The target was a bacterial SHSP domain-containing protein, a member of the small heat shock protein family, and the sequence used may be just one domain of it: MLDQNQIDKDQTDAPVDIFESGKKTRVIVELAGVNEEDIRIDLSEDILIISASRGNQSYYKDVKLPRPSEGISGKIYNNGVLEVTLN

The site lay mainly on its strands and adjoining loops, where hydrophobic and acidic side chains sit close together. The binder was an antibody Fv, which began as: VH: QVQLQQSGAELAKPGASVNLSCKASGYTFTHPVTHWVKQRPGQGLEWIGYIYFRLGSVSYNQQFKDKATLTADKSSSTAYMQLSRLTYEDSSVYYCARPDDENLGAFWLMAVWGTGTTVTVSS VL: DVLMTQIPLSLPVSLGDQASISCRSSQNLLDFDGNLQAEWYLQKPGQSPKLLIYKDFNRVSGVPDRFSGSGSGTDFTLKISRVEAEDLGVYYCFQNLRRPKTFGSGTKLEIK

We numbered sequentially along each chain, without an antibody numbering scheme. The prefixes H: and L: mark the binder's heavy and light chains, and unprefixed residues belong to the target. Every structure and every verdict on binding here came from computation rather than experiment. A script chose the substitutions, and each variant was compared with the baseline, the best design up to that point.

## Variant 1: H:108 and L:32

We began with W to K at position H:108, in CDR-H3, and F to L at position L:32, in CDR-L1. Predicted affinity was far lower. The tryptophan had rested against S44, I47 and I49, and the phenylalanine along I72 to K75. The variant could not be placed reliably, so its contacts were unknown. A charge beside isoleucines was a plausible liability, but neither substitution was isolated.

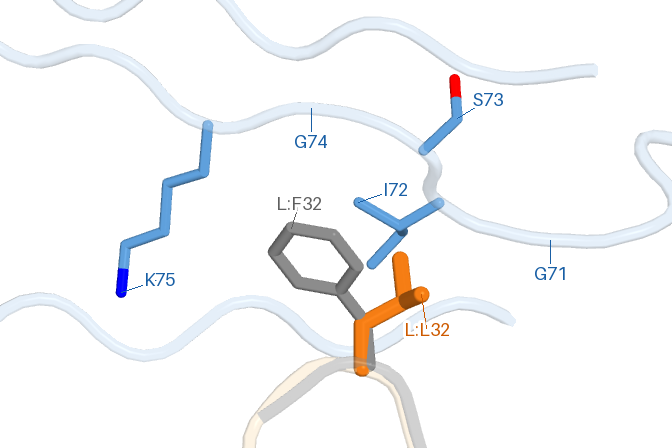
F to L at position L:32, overlaid on the earlier pose near G71 to K75, with the old side chain gray, the new one orange and target residues blue. The close-ups each come from a single predicted structure, whose polar contacts are dashed; the text counts only contacts that most of the models share.

## Variant 2: L:37

With Q to K at position L:37, in CDR-L1, the modelled interface improved. The glutamine had no consistent partner, whereas the lysine formed a salt bridge with D42. Supplying an opposite charge without giving up a contact probably explained the gain. This became the baseline.

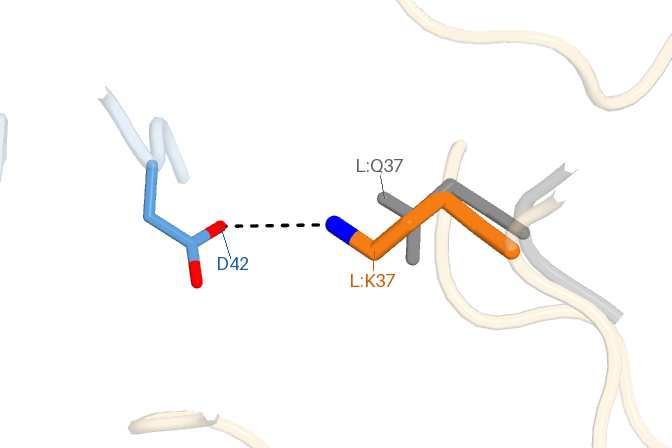
Q to K at position L:37, beside D42.

## Variant 3: H:108

W to F at position H:108 was strongly favored by the calculation. Both rings lay against D42, S44, I47 and I49, but the pose shifted, and neighboring H:F107 gained a backbone hydrogen bond to D42 and contact with S51. The smaller ring may have let the loop settle more snugly while keeping the isoleucines covered. We carried it forward.

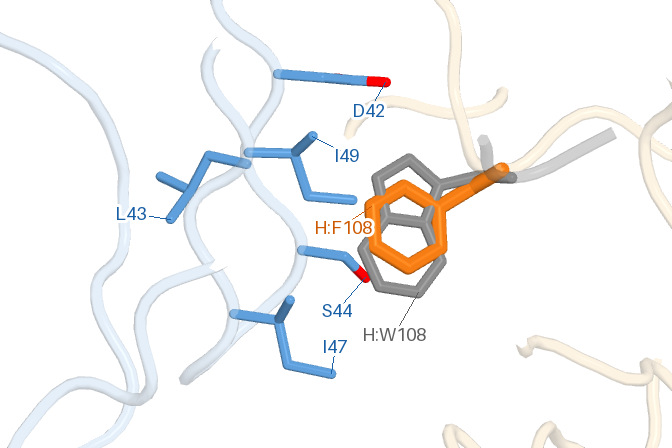
W to F at position H:108, among D42, L43, S44, I47 and I49.

## Variant 4: H:57 and L:32

S to W at position H:57, in CDR-H2, together with F to K at position L:32, scored far below the baseline. The tryptophan reached D62, V63 and K64 but gave up the serine's hydrogen bond to D46. The lysine left I72, S73 and G74 for E70 and G71.

The binder moved, gaining a salt bridge from L:R98 to E70, while H:Y52 lost its hydrogen bond to Y60 and H:L55 lost hold of K64. The new contacts apparently did not repay the disruption, whichever substitution caused it.

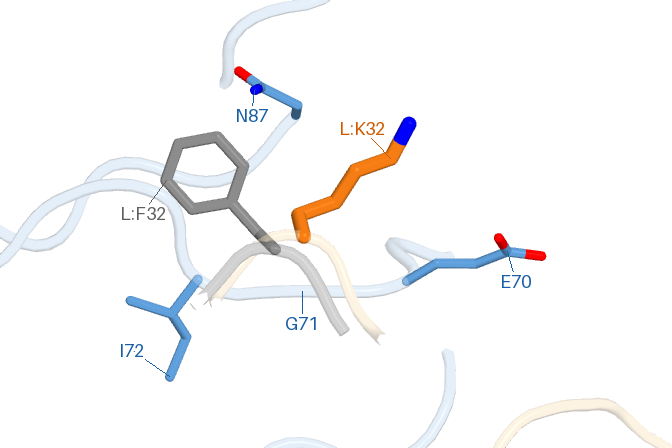
F to K at position L:32, near E70, G71 and I72, with the old binder overlaid on the new pose.

## Variant 5: H:106

A to L at position H:106, in CDR-H3, was predicted to be harmful. The alanine had only grazed D42, and the leucine found no lasting partner. Meanwhile, H:F107 lost its backbone bond to D42 and its contact with S51, and H:Y52 its bond to Y60. The extra bulk seemed to unsettle the loop.

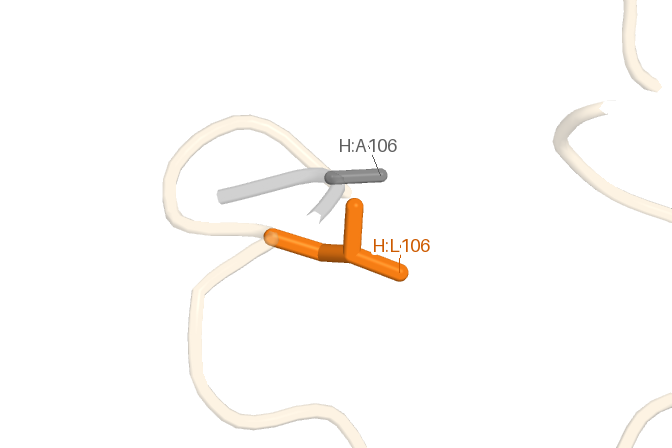
A to L at position H:106, with the old binder overlaid on the new pose and no target residue near enough to draw.

## Variant 6: H:108 and L:33

For F to N at position H:108 with D to E at position L:33, in CDR-L1, predicted affinity was much lower. The glutamate preserved the aspartate's salt bridge to K75. The asparagine hydrogen-bonded to D42 but abandoned S44, I47 and I49. The pose shifted, separating L:K37 from D42 and L:F32 from S73. Losing hydrophobic cover was the likelier cause, although the pairing left that unproven.

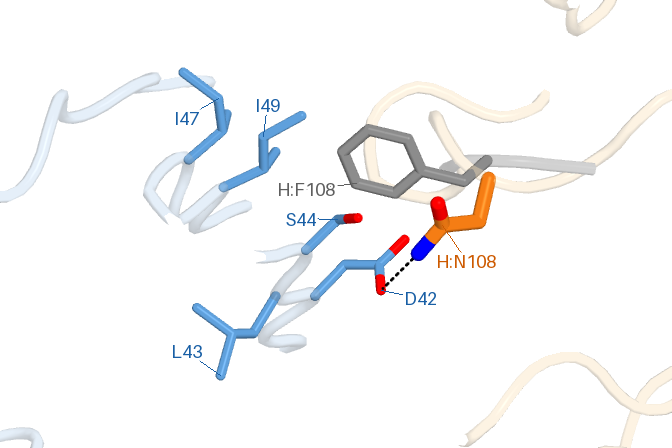
F to N at position H:108, among D42, S44, I47 and I49.

## Variant 7: H:54

The calculation strongly disfavored R to F at position H:54, in CDR-H2. The arginine had lain against D62 and formed a salt bridge with it, while the phenylalanine hardly reached it. H:Y50 gained contact with I47, but that apparently could not make up for the lost charge pair.

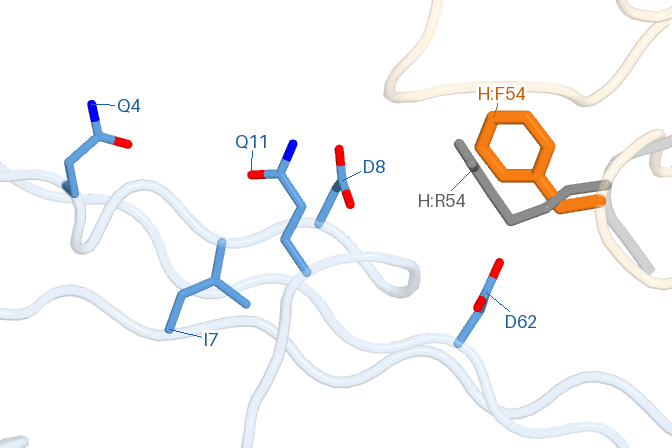
R to F at position H:54, with D62 and nearby Q4, I7, D8 and Q11.

## Variant 8: H:54 and L:32

R to T at position H:54, combined with F to L at position L:32, scored below the baseline. The threonine replaced the salt bridge to D62 with a hydrogen bond. The leucine touched G71 and I72 but left S73 and G74, and H:S57 lost its bond to D46. Retaining a polar partner for D62 may have made this setback milder than the previous one, though the second substitution clouded the comparison.

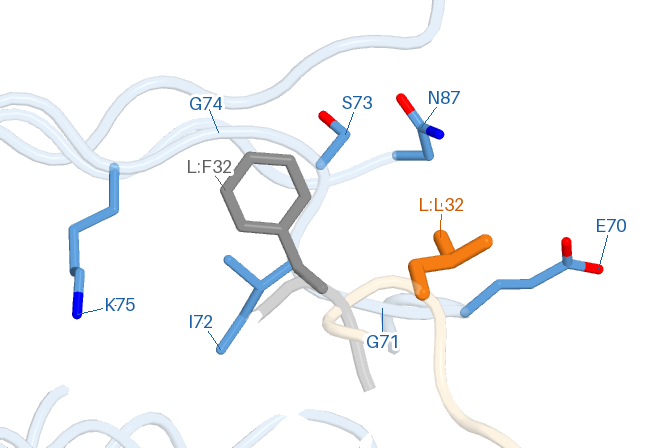
F to L at position L:32, along E70 to K75.

## Variant 9: H:55 and H:57

After L to K at position H:55 and S to K at position H:57, both in CDR-H2, the modelled interface deteriorated sharply. The leucine had contacted I47, D62 and K64, and the serine D46 and I47. No trustworthy arrangement emerged for the variant. Long cationic side chains may have suited neither hydrophobic I47 nor positive K64, but that remained conjecture.

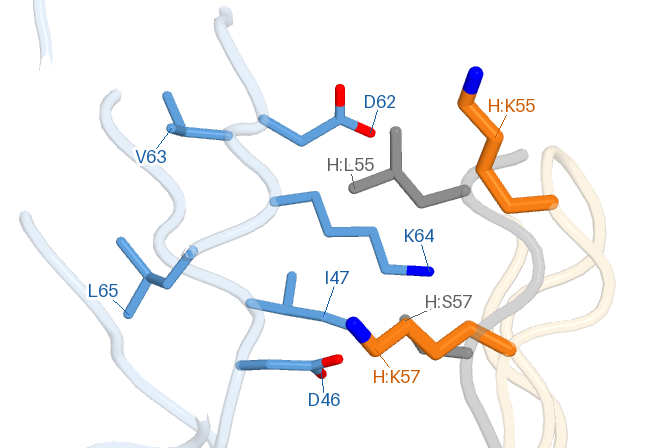
L to K at position H:55 and S to K at position H:57, overlaid on the earlier pose near D46, I47 and D62 to L65.

## Variant 10: H:59

S to R at position H:59, in CDR-H2, was predicted to be very harmful. The serine's hydrogen bond to E45 gave way to salt bridges with E45 and D46. Those attractive contacts did not explain the result. Perhaps fitting and desolvating a large charged group cost more than it returned.

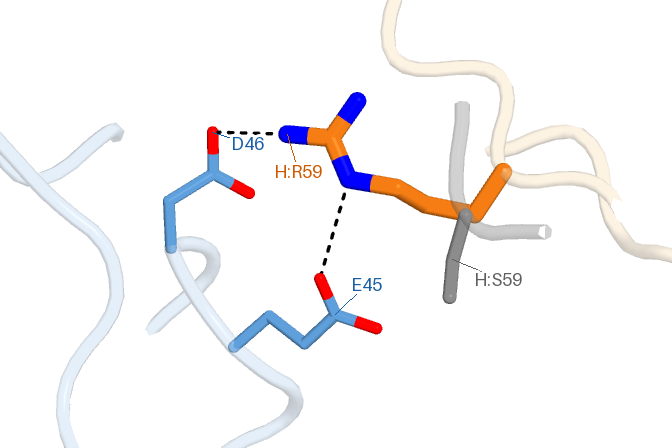
S to R at position H:59, beside E45 and D46.

## Variant 11: H:105

Predicted affinity was lower with G to D at position H:105, in CDR-H3. The glycine had skimmed R40, I41 and D42, and the aspartate formed a salt bridge with R40. Since the contacts looked better, the cost may have lain in losing glycine's compactness or backbone freedom.

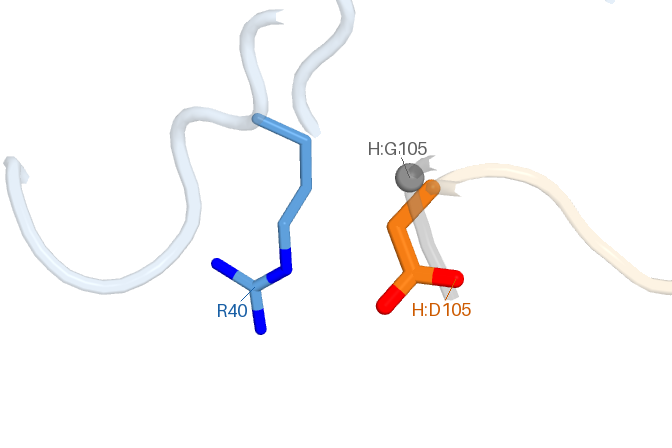
G to D at position H:105, beside R40.

## Variant 12: H:105

G to V at position H:105 was disfavored by the calculation. The valine made no steady contact in place of the glycine's light ones, and H:F107 came away from S51. With both a charged and a hydrophobic replacement scoring lower, the loop seemed to prefer glycine itself.

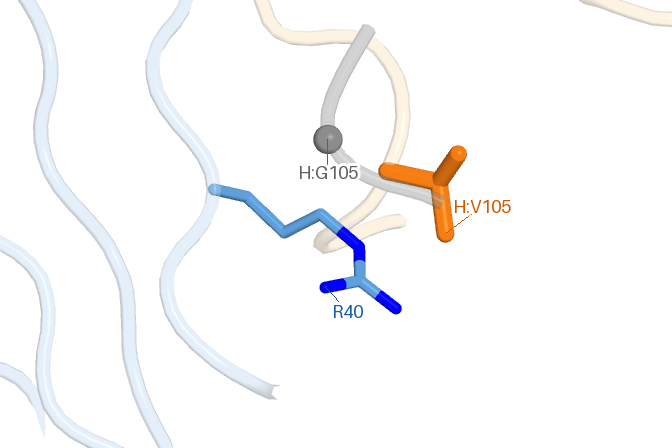
G to V at position H:105, near R40.

## Variant 13: H:50

Y to L at position H:50, in CDR-H2, scored far below the baseline. The tyrosine had leaned on S44 and hydrogen-bonded to its side chain and backbone. The leucine, with no hydroxyl, merely brushed S44 and I47, and H:Y52 lost its bond to Y60. New contacts from H:F107 to D42 and H:F108 to L43 apparently could not replace that polar anchor.

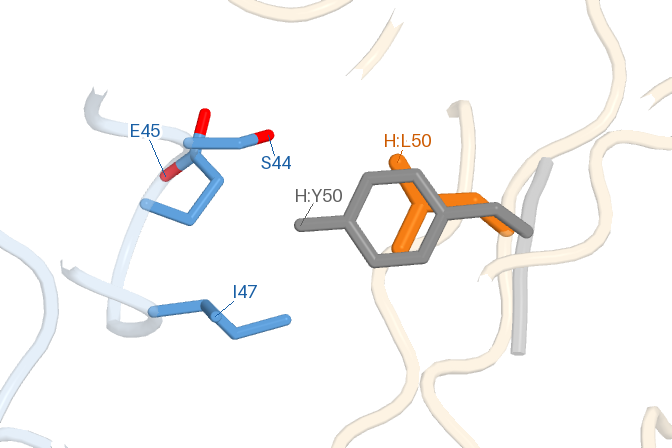
Y to L at position H:50, near S44, E45 and I47.

## Variant 14: L:33 and L:99

D to F at position L:33, with R to H at position L:99 in CDR-L3, was predicted to be helpful. The phenylalanine traded the salt bridge to K75 for packing against I41, I72 and K75. The histidine stayed against E45, with a hydrogen bond replacing the salt bridge, and H:F107 gained packing against D42. Added hydrophobic burial may have outweighed the lost charge pairs, but neither substitution could be credited alone. Both entered the baseline.

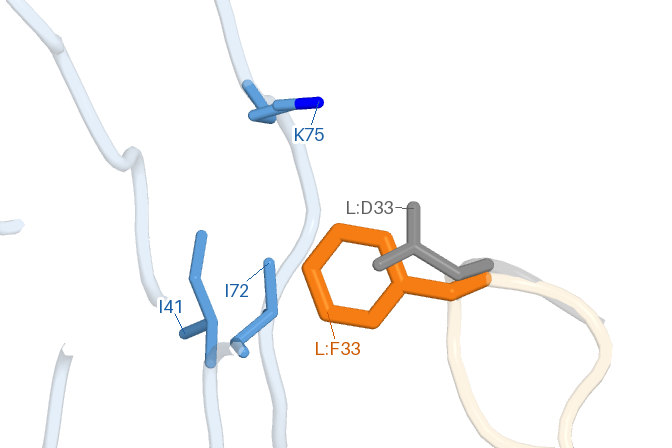
D to F at position L:33, among I41, I72 and K75.

## Variant 15: H:104

L to R at position H:104, in CDR-H3, was predicted to be harmless, with about the same score. Each side chain only grazed R40, so chemistry at this marginal position probably mattered little. The baseline kept its leucine.

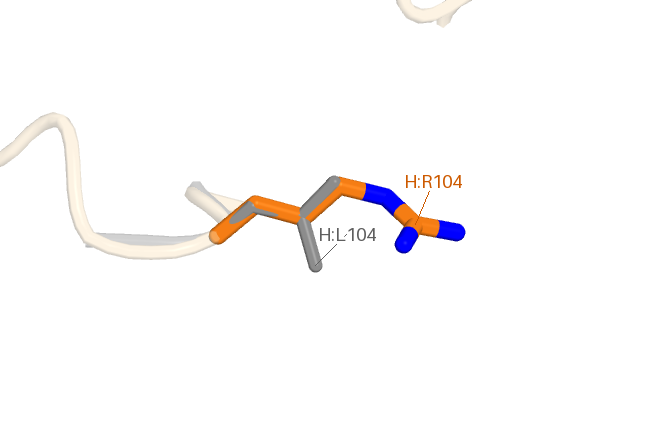
L to R at position H:104, with no target residue near enough to draw.

## Variant 16: H:52 and H:107

With Y to F at position H:52, in CDR-H2, and F to T at position H:107, in CDR-H3, the modelled interface deteriorated greatly. Without the hydroxyl, H:52 lost its hydrogen bonds to Y60 and D62, and it also left I49. The threonine retained I49 but lost D42, S51 and Y60, and the pose shifted. Either loss could have contributed.

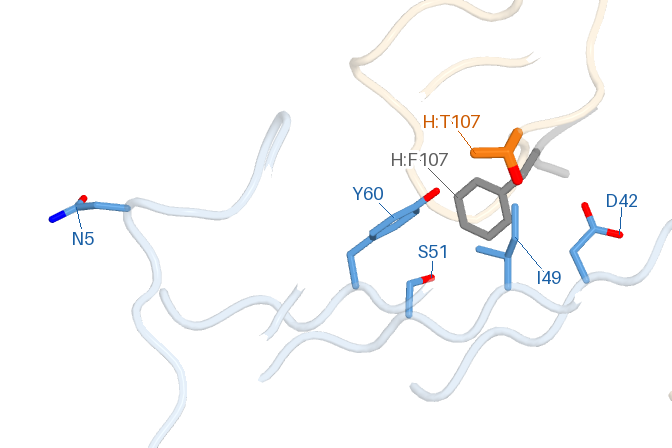
F to T at position H:107, near D42, I49, S51 and Y60.

## The resulting design

The best design was variant 14, which carried H:F108, L:F33, L:K37 and L:H99. It scored far above the start, and its interface was predicted with confidence. Its sequence was: VH: QVQLQQSGAELAKPGASVNLSCKASGYTFTHPVTHWVKQRPGQGLEWIGYIYFRLGSVSYNQQFKDKATLTADKSSSTAYMQLSRLTYEDSSVYYCARPDDENLGAFFLMAVWGTGTTVTVSS VL: DVLMTQIPLSLPVSLGDQASISCRSSQNLLDFFGNLKAEWYLQKPGQSPKLLIYKDFNRVSGVPDRFSGSGSGTDFTLKISRVEAEDLGVYYCFQNLRHPKTFGSGTKLEIK

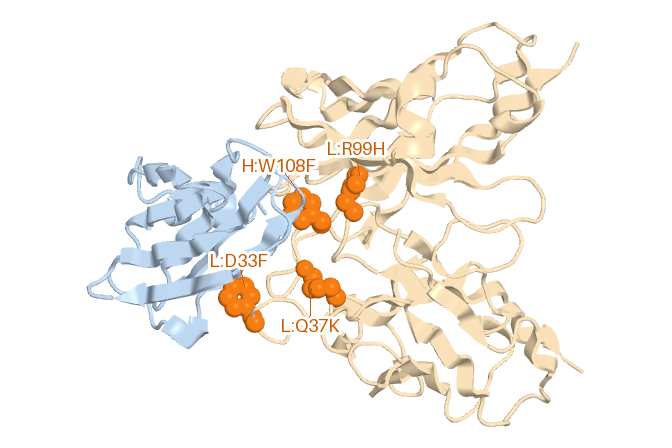
The whole final complex, with the target pale blue, the binder pale orange and the side chains that differ from the start as orange spheres.

## What the target wanted

The predictions favored aromatic cover around I47, I49 and Y60, supplied by H:Y52, H:F107 and H:F108, with H:L55 alongside. At H:108, phenylalanine was preferred to tryptophan. L:F32 and L:F33 covered the region around I72, although their individual contributions were never isolated.

Around that packing, the calculation favored well-placed polar partners: tyrosine at H:50 for S44, arginine at H:54 for D62, and lysine at L:37 for D42. Small serines at H:57 and H:59 met D46 and E45, with L:H99 also bonding to E45.

The predictions argued against enlarging H:G105, H:A106 or H:S59 and, less directly, against polar or charged replacements over the isoleucines. An added salt bridge did not guarantee higher predicted affinity: it appeared to help when it left the existing fit intact.